Biochemist: The target is an anti-sigma factor antagonist from Actinomycetota.

Its sequence is: MRTDLRIEVVRRGAEIEVAGRLDGRNAPVARAVLHSTIDEGEGDVLVHLGGLDIWDASGLGVIVGAHRRAQQAGRRLVLTEVPPRQLRLLRATRLHRVLTVEPLAAAS

The starting minibinder is: MTTAEKVQILFIAIYSFLVLQLGEKARKKILKKLKKMLDEMEEAMRKAGKPDYEKEDLYWLLYYLYEIIKKSN

Predicted starting complex, target first:
């Protein structure tokens, strides 16, 4: 059983990295960090998803819940570096129309 | 929530996109079922004595799926 979710606060209140497997067992930890970052800052909240595996509905729910909370705080949750598999999930559910996903990481 | 329930929710989410291509009658049926699920979840959360953040997250997931399907023409 792997519970190796990793979260790094890059800039407090503005920028975090989330990697590893996001599922129902570790969703509370991810939710708490996302909500704290959203509550503590201004402007866009950048969430780097490179290396993230959204494994179940609880994991997807954390992302959608964070979007909702950012919206209520007058902020925008911006998902960056979304892996191809997770991007396909977002497109299959049409959540890419609700969530803000940066389409391509700049090579520069 | 059980693994089966989480898989069922994800399956519904994916299949909702496909249902949009089947026509107005099929679309209305899935919207009715989604609305019932949302209402039941709201009632369950209202009756609970403590916040249930996982259920709240899943509620918003279903809510956005419901709205996306409702707006599709």
């Amino acid at each position: 059983m792997r519970t190796d979710l990793r979260i790094e606060v890059v800039r407090r209140g503005a920028e975090i990295e989330v990697a590893g497997r996001l599922d129902g067992r570790n969703a509370p930890v991810a939710r708490a960090v996302l909500h704290s970052t959203i509550d503590e800052g201004e402007g866009d909240v950048l969430v780097h998803l490179g290396g993230l595996d959204i494994w179940d509905a609880s994991g997807l729910g954390v992302i959608v819940g964070a979007h909702r909370r950012a919206q209520q705080a007058g902020r925008r949750l911006v998902l960056t570096e979304v892996p191809p598999r997770q991007l396909r999930l977002l497109r299959a559910t049409r959540l890419h129309r609700v969530l803000t996903v940066e389409p391509l990481a700049a090579a520069s | 929530m059980t693994t089966a329930e989480k898989v069922q929710i994800l399956f519904i989410a994916i299949y909702s996109f496909l249902v949009l291509q089947l026509g107005e009658k099929a679309r209305k049926k899935i919207l009715k079922k989604l609305k019932k699920m949302l209402d039941e979840m709201e009632e369950a959360m209202r009756k609970a004595g403590k916040p249930d953040y996982e259920k709240e997250d899943l509620y918003w997931l279903l809510y956005y799926l419901y709205e996306i399907i409702k707006k599709s023409n």

Structural biologist: All the structures and binding effects we discuss are predicted by computation rather than measured.

Biochemist: Binder Ser72, in helix 3, has no steady contact with the target. Does S72M help or hurt?

Structural biologist: Neither, by prediction. Met72 finds no lasting partner either, so the starting design remains the parent sequence, the best so far, on which each variant is built.

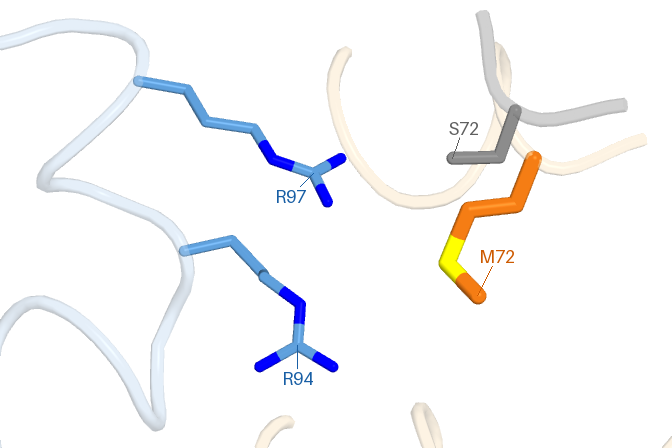
S72M is shown with target Arg94 and Arg97, with the old side chain gray, the new one orange and target residues blue. The close-ups each come from a single predicted structure, whose polar contacts are dashed; the text counts only contacts that most of the models share.

Biochemist: Binder Tyr53 rests against target Arg31, Asp57 forms a salt bridge with that arginine and touches target Gly61, and Leu58 meets target Ala57. Lys6 has no steady contact. After K6M, Y53L, D57S and L58F, is binding more or less avid?

Structural biologist: Far less avid, the prediction suggests, with no reliable binding pose. Losing the salt bridge may contribute, but the four effects can't be separated.

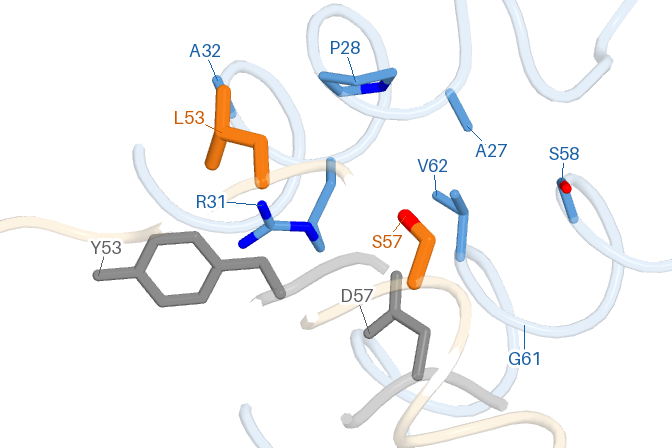
D57S and Y53L are shown with target residues including Arg31, Ser58 and Gly61.

Biochemist: Would K6Y alone, at that noncontacting helix 1 position, make a better or worse binder?

Structural biologist: Neither; predicted binding stays comparable. Tyr6 makes no steady contact, but the pose shifts: binder Leu18 reaches target Thr93, while binder Glu54 loses its hydrogen bond to target Ser58. The two changes may offset each other.

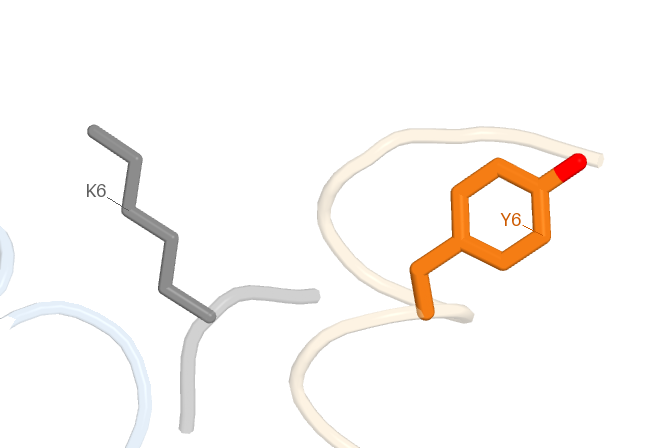
K6Y is shown with the old binder laid onto the new pose and no target residue nearby.

Biochemist: Binder Leu61 nestles against target Leu60 and Leu95, and Leu20 grazes target Arg94. Ile9 and Ala13 lack steady contacts. Do I9T, A13I, L20S and L61M together help or hurt?

Structural biologist: They hurt predicted binding, and the pose becomes uncertain. Methionine may fit the target's leucines less well, though the other substitutions could also disturb helix 1.

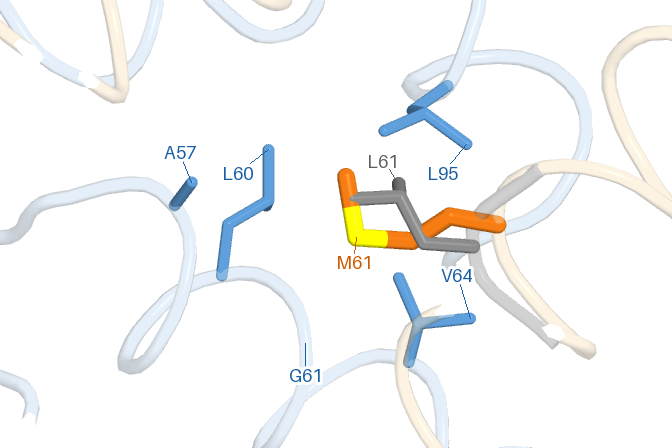
L61M is shown with target residues including Leu60, Val64 and Leu95.

Biochemist: Back at binder Lys6, which has no steady partner, does K6F make binding more or less avid?

Structural biologist: Apparently neither; modelled binding looks unchanged. Like tyrosine, phenylalanine fails to engage the target, which probably explains it.

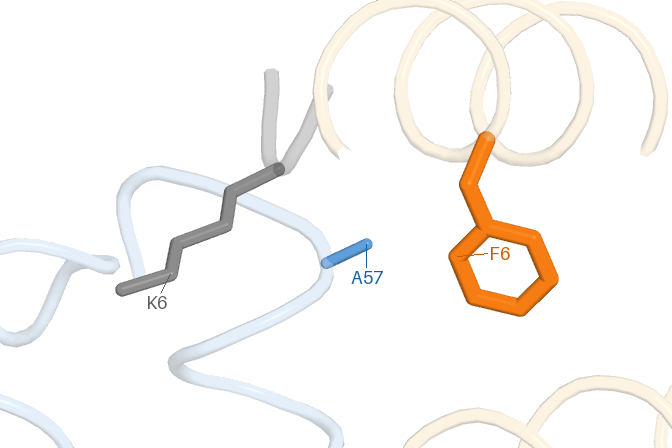
K6F is shown near target Ala57, with the old binder laid onto the new pose.

Biochemist: Binder Glu54 hydrogen-bonds to target Ser58, Leu58 touches target Ala57, and Leu61 meets target Leu60 and Leu95. Leu10 has no stable contact. Do L10I, E54K, L58Y and L61F give a better or worse binder?

Structural biologist: A far worse one, as computed, with no dependable pose. The aromatic rings may crowd surfaces that suit leucine, and reversing the charge at 54 could add to the damage.

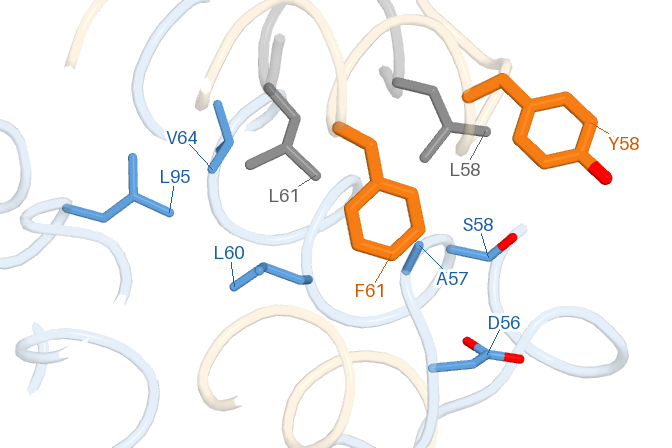
L61F and L58Y are laid onto the earlier pose, with target residues including Ala57, Leu60 and Leu95.

Biochemist: Binder Tyr64 lies against target Val64, His67 and Val98 and hydrogen-bonds to Gln71. Binder Leu65 touches target Thr93, and binder Ile68 meets target Arg94, Leu95 and Val98. Binder Ile14 has no steady partner. Do I14S, Y64W, L65F and I68K help or hurt?

Structural biologist: They hurt badly in the prediction, leaving no convincing pose. Larger rings and a new charge may suit this largely nonpolar patch poorly, but no single substitution can be blamed.

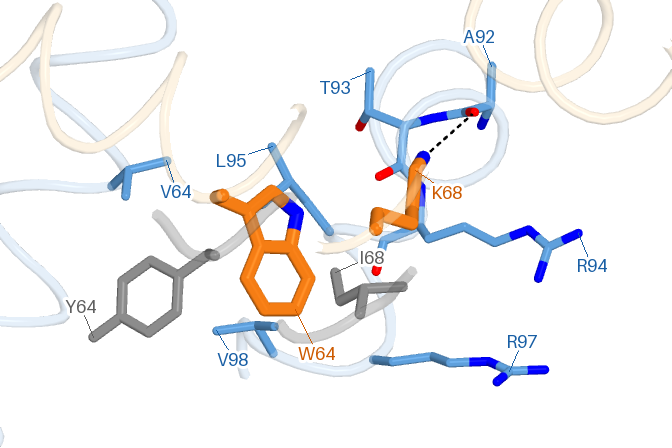
Y64W and I68K are shown with target residues including Val64, Arg94, Leu95 and Val98.

Biochemist: Binder Trp60 leans on target Arg68, Tyr64 covers the patch around target Val64, Leu20 brushes target Arg94, and Ser72 has no lasting contact. After L20Q, W60L, Y64T and S72P, is binding more or less avid?

Structural biologist: Far less avid, by prediction, and the binder can't be placed reliably. Removing two aromatic rings probably costs packing surface, and proline may fray the helix end.

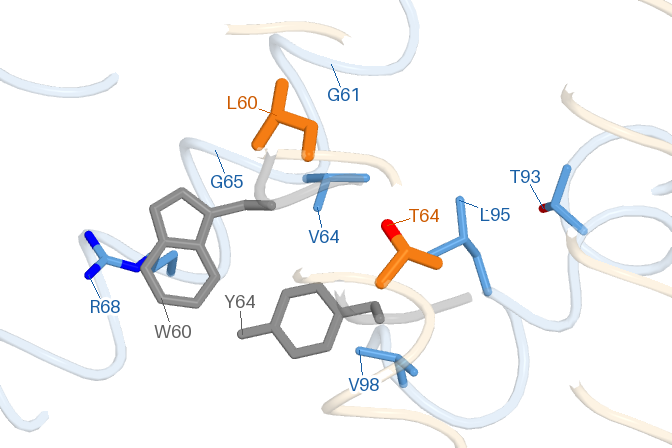
Y64T and W60L are shown with target residues including Val64, Arg68 and Val98.

Biochemist: Binder Asp57 pairs with target Arg31 and sits against Gly61. Does D57M alone make a better or worse binder?

Structural biologist: A far worse one is predicted, without a trustworthy pose. Methionine cannot form the salt bridge, so this site seems to need a short, acidic side chain. That also fits the earlier variant containing D57S.

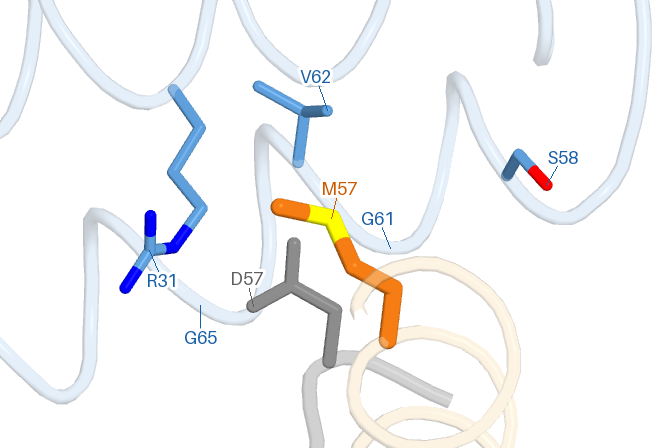
D57M is shown with target residues including Arg31 and Gly61.

Biochemist: Binder Ile9 makes no consistent target contact. Does I9F help or hurt?

Structural biologist: Neither, as modelled, probably because Phe9 also stays off the interface. The starting design is still the parent sequence.

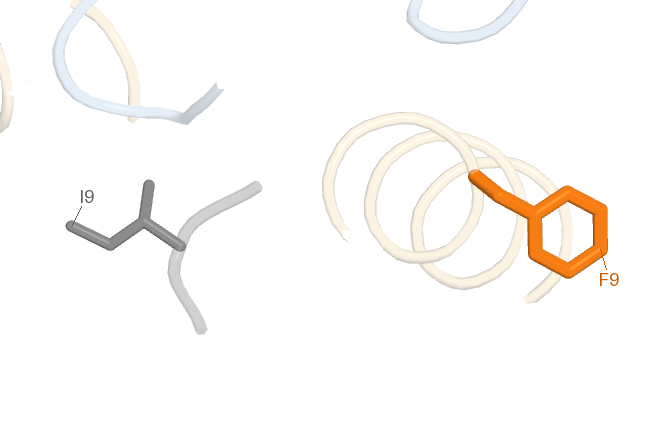
I9F is shown with the old binder laid onto the new pose and no target residue in range.

Biochemist: Binder Asp39, in helix 2, also lacks a steady contact. After D39K, is binding more or less avid?

Structural biologist: Far more avid, the prediction suggests, and this becomes the parent sequence. Lys39 has no steady contact either, but the pose shifts: binder Lys6 hydrogen-bonds to target Ser58, and binder Leu10 meets target Asp56 and Ala57. Engaging helix 1 may account for the gain, though the contacts don't explain how the charge reversal brings that about.

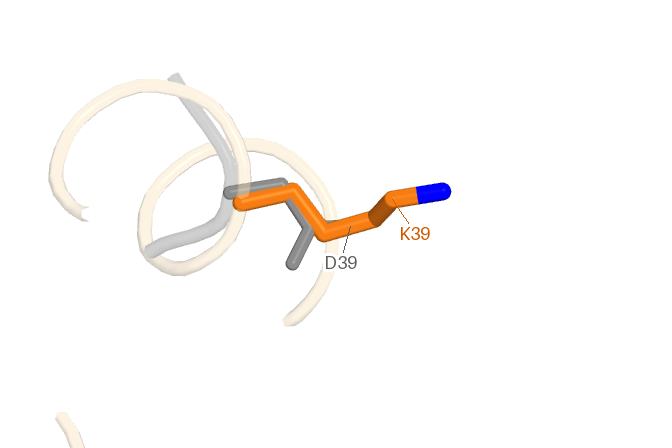
D39K is shown with no target residue close enough to draw.

Biochemist: Binder Trp60 lies against target Arg68. Does W60D give a better or worse binder?

Structural biologist: A better one, by prediction, so it joins D39K in the parent sequence. Asp60 still touches Arg68 and adds a salt bridge to it. The pose shifts again, and the new Lys6 and Leu10 contacts disappear. Instead, binder Gln8 hydrogen-bonds to the backbone of target Ala57, and binder Phe11 settles against target Ala57 and Leu60. Either the charge pairing or the reseated helix could be responsible.

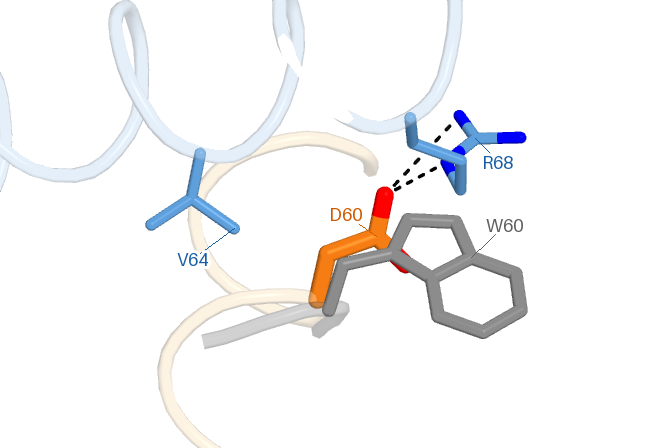
W60D is shown with target Val64 and Arg68.

Biochemist: Binder Leu65 now contacts target Leu95. Does L65A help or hurt?

Structural biologist: It hurts predicted binding severely, and no reliable pose remains. Alanine is probably too short to maintain that hydrophobic contact.

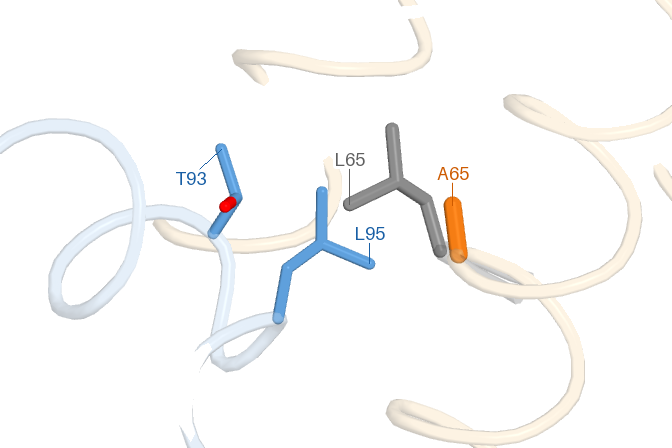
L65A is shown with target Thr93 and Leu95.

Biochemist: Binder Ile68 rests on target Arg94. After I68L, is binding more or less avid?

Structural biologist: Far less avid, as computed. Leu68 still touches Arg94, but binder Phe11, Leu18 and Leu65 lose their contacts with target Leu89, Thr93 and Leu95, respectively. Isoleucine and leucine are isomers, so the position of the branch seems to matter for seating the surrounding interface.

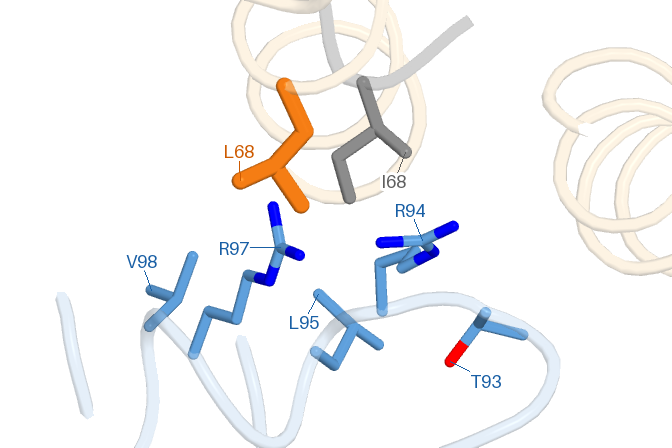
I68L is shown with target residues including Thr93, Arg94 and Leu95.

Biochemist: Binder Tyr15, in helix 1, touches target Leu89 and Ala92. Does Y15W make a better or worse binder?

Structural biologist: A far worse one, in the prediction. Trp15 contacts target Thr93 instead, while binder Gln8 gains packing against target Ala57. The larger ring may not fit where tyrosine sits.

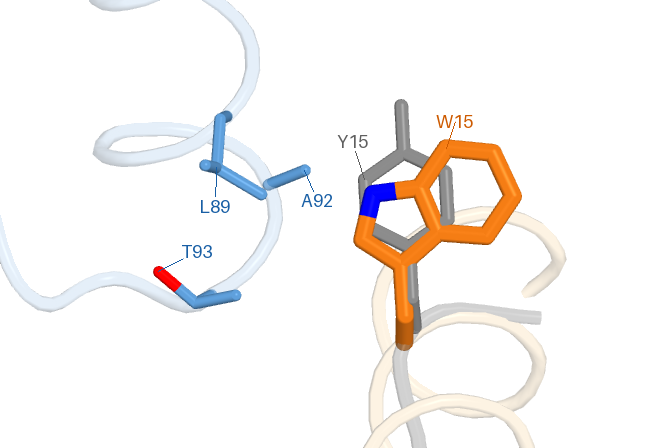
Y15W is shown with target Leu89, Ala92 and Thr93.

Biochemist: Binder Ala4 skims target Ser58, binder Leu20 and Lys55 have no steady contacts, and Asp60 touches and salt-bridges target Arg68. Do A4R, L20N, K55I and D60W help or hurt?

Structural biologist: They help predicted binding, and this becomes the parent sequence. Arg4 only grazes target Gly24 and Ser58, while Asn20 and Ile55 have no lasting partners. The restored Trp60 lies against Arg68 without the salt bridge, and binder Phe11 loses contact with target Leu89. These contacts don't explain the gain, and no one substitution can take the credit.

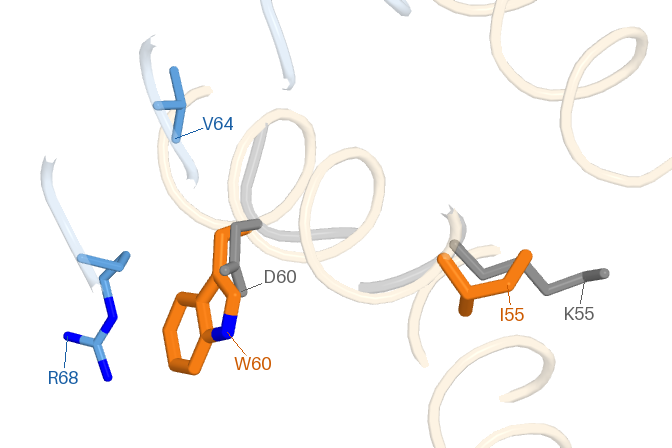
D60W and K55I are shown with target Val64 and Arg68.

Biochemist: Which design is best overall?

Structural biologist: That one, which is predicted to bind far better than the start. It carries A4R, L20N, D39K and K55I, with position 60 back to tryptophan.

Its sequence is: MTTREKVQILFIAIYSFLVNQLGEKARKKILKKLKKMLKEMEEAMRKAGKPDYEIEDLYWLLYYLYEIIKKSN

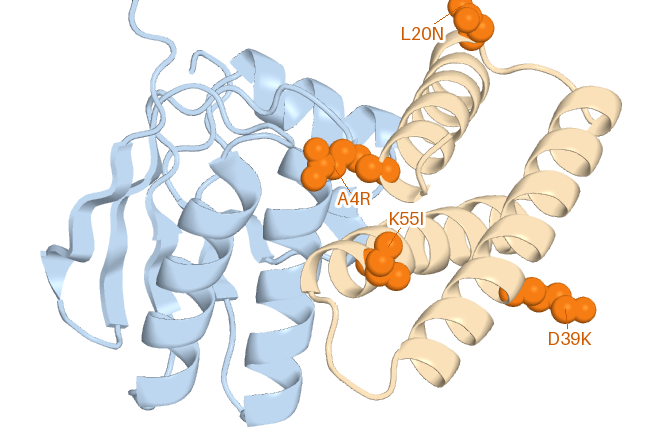
The final complex is shown with the target pale blue, the binder pale orange and side chains that differ from the start as orange spheres.

Biochemist: What does this target want from a binder?

Structural biologist: The predictions favor a mostly hydrophobic face on helix 3, with Asp57 supplying an acidic partner for target Arg31. Binder Leu58 and Leu61 cover the area around target Ala57 and Leu60, while binder Leu65 and Ile68 meet the region of target Arg94 and Leu95. Aromatic Tyr53 lies against target Arg31 and His35, and binder Tyr64 spans target Val64, His67, Arg68 and Val98. Binder positions 53, 58, 61 and 64 change only in combinations, so their preferences are less certain. Position 60 accommodates either tryptophan or aspartate opposite target Arg68.

On helix 1, the favored design has polar Gln8 bonding to the backbone of target Ala57, with Phe11, Tyr15 and Leu18 gathered around target Thr93. Away from the interface, lysine is favored over aspartate at binder position 39, whereas larger hydrophobic residues at 6, 9 or 72 bring no evident benefit.

The predictions argue against removing the charge at 57, shrinking Leu65 or enlarging Tyr15, and even against a swap as conservative as leucine for Ile68.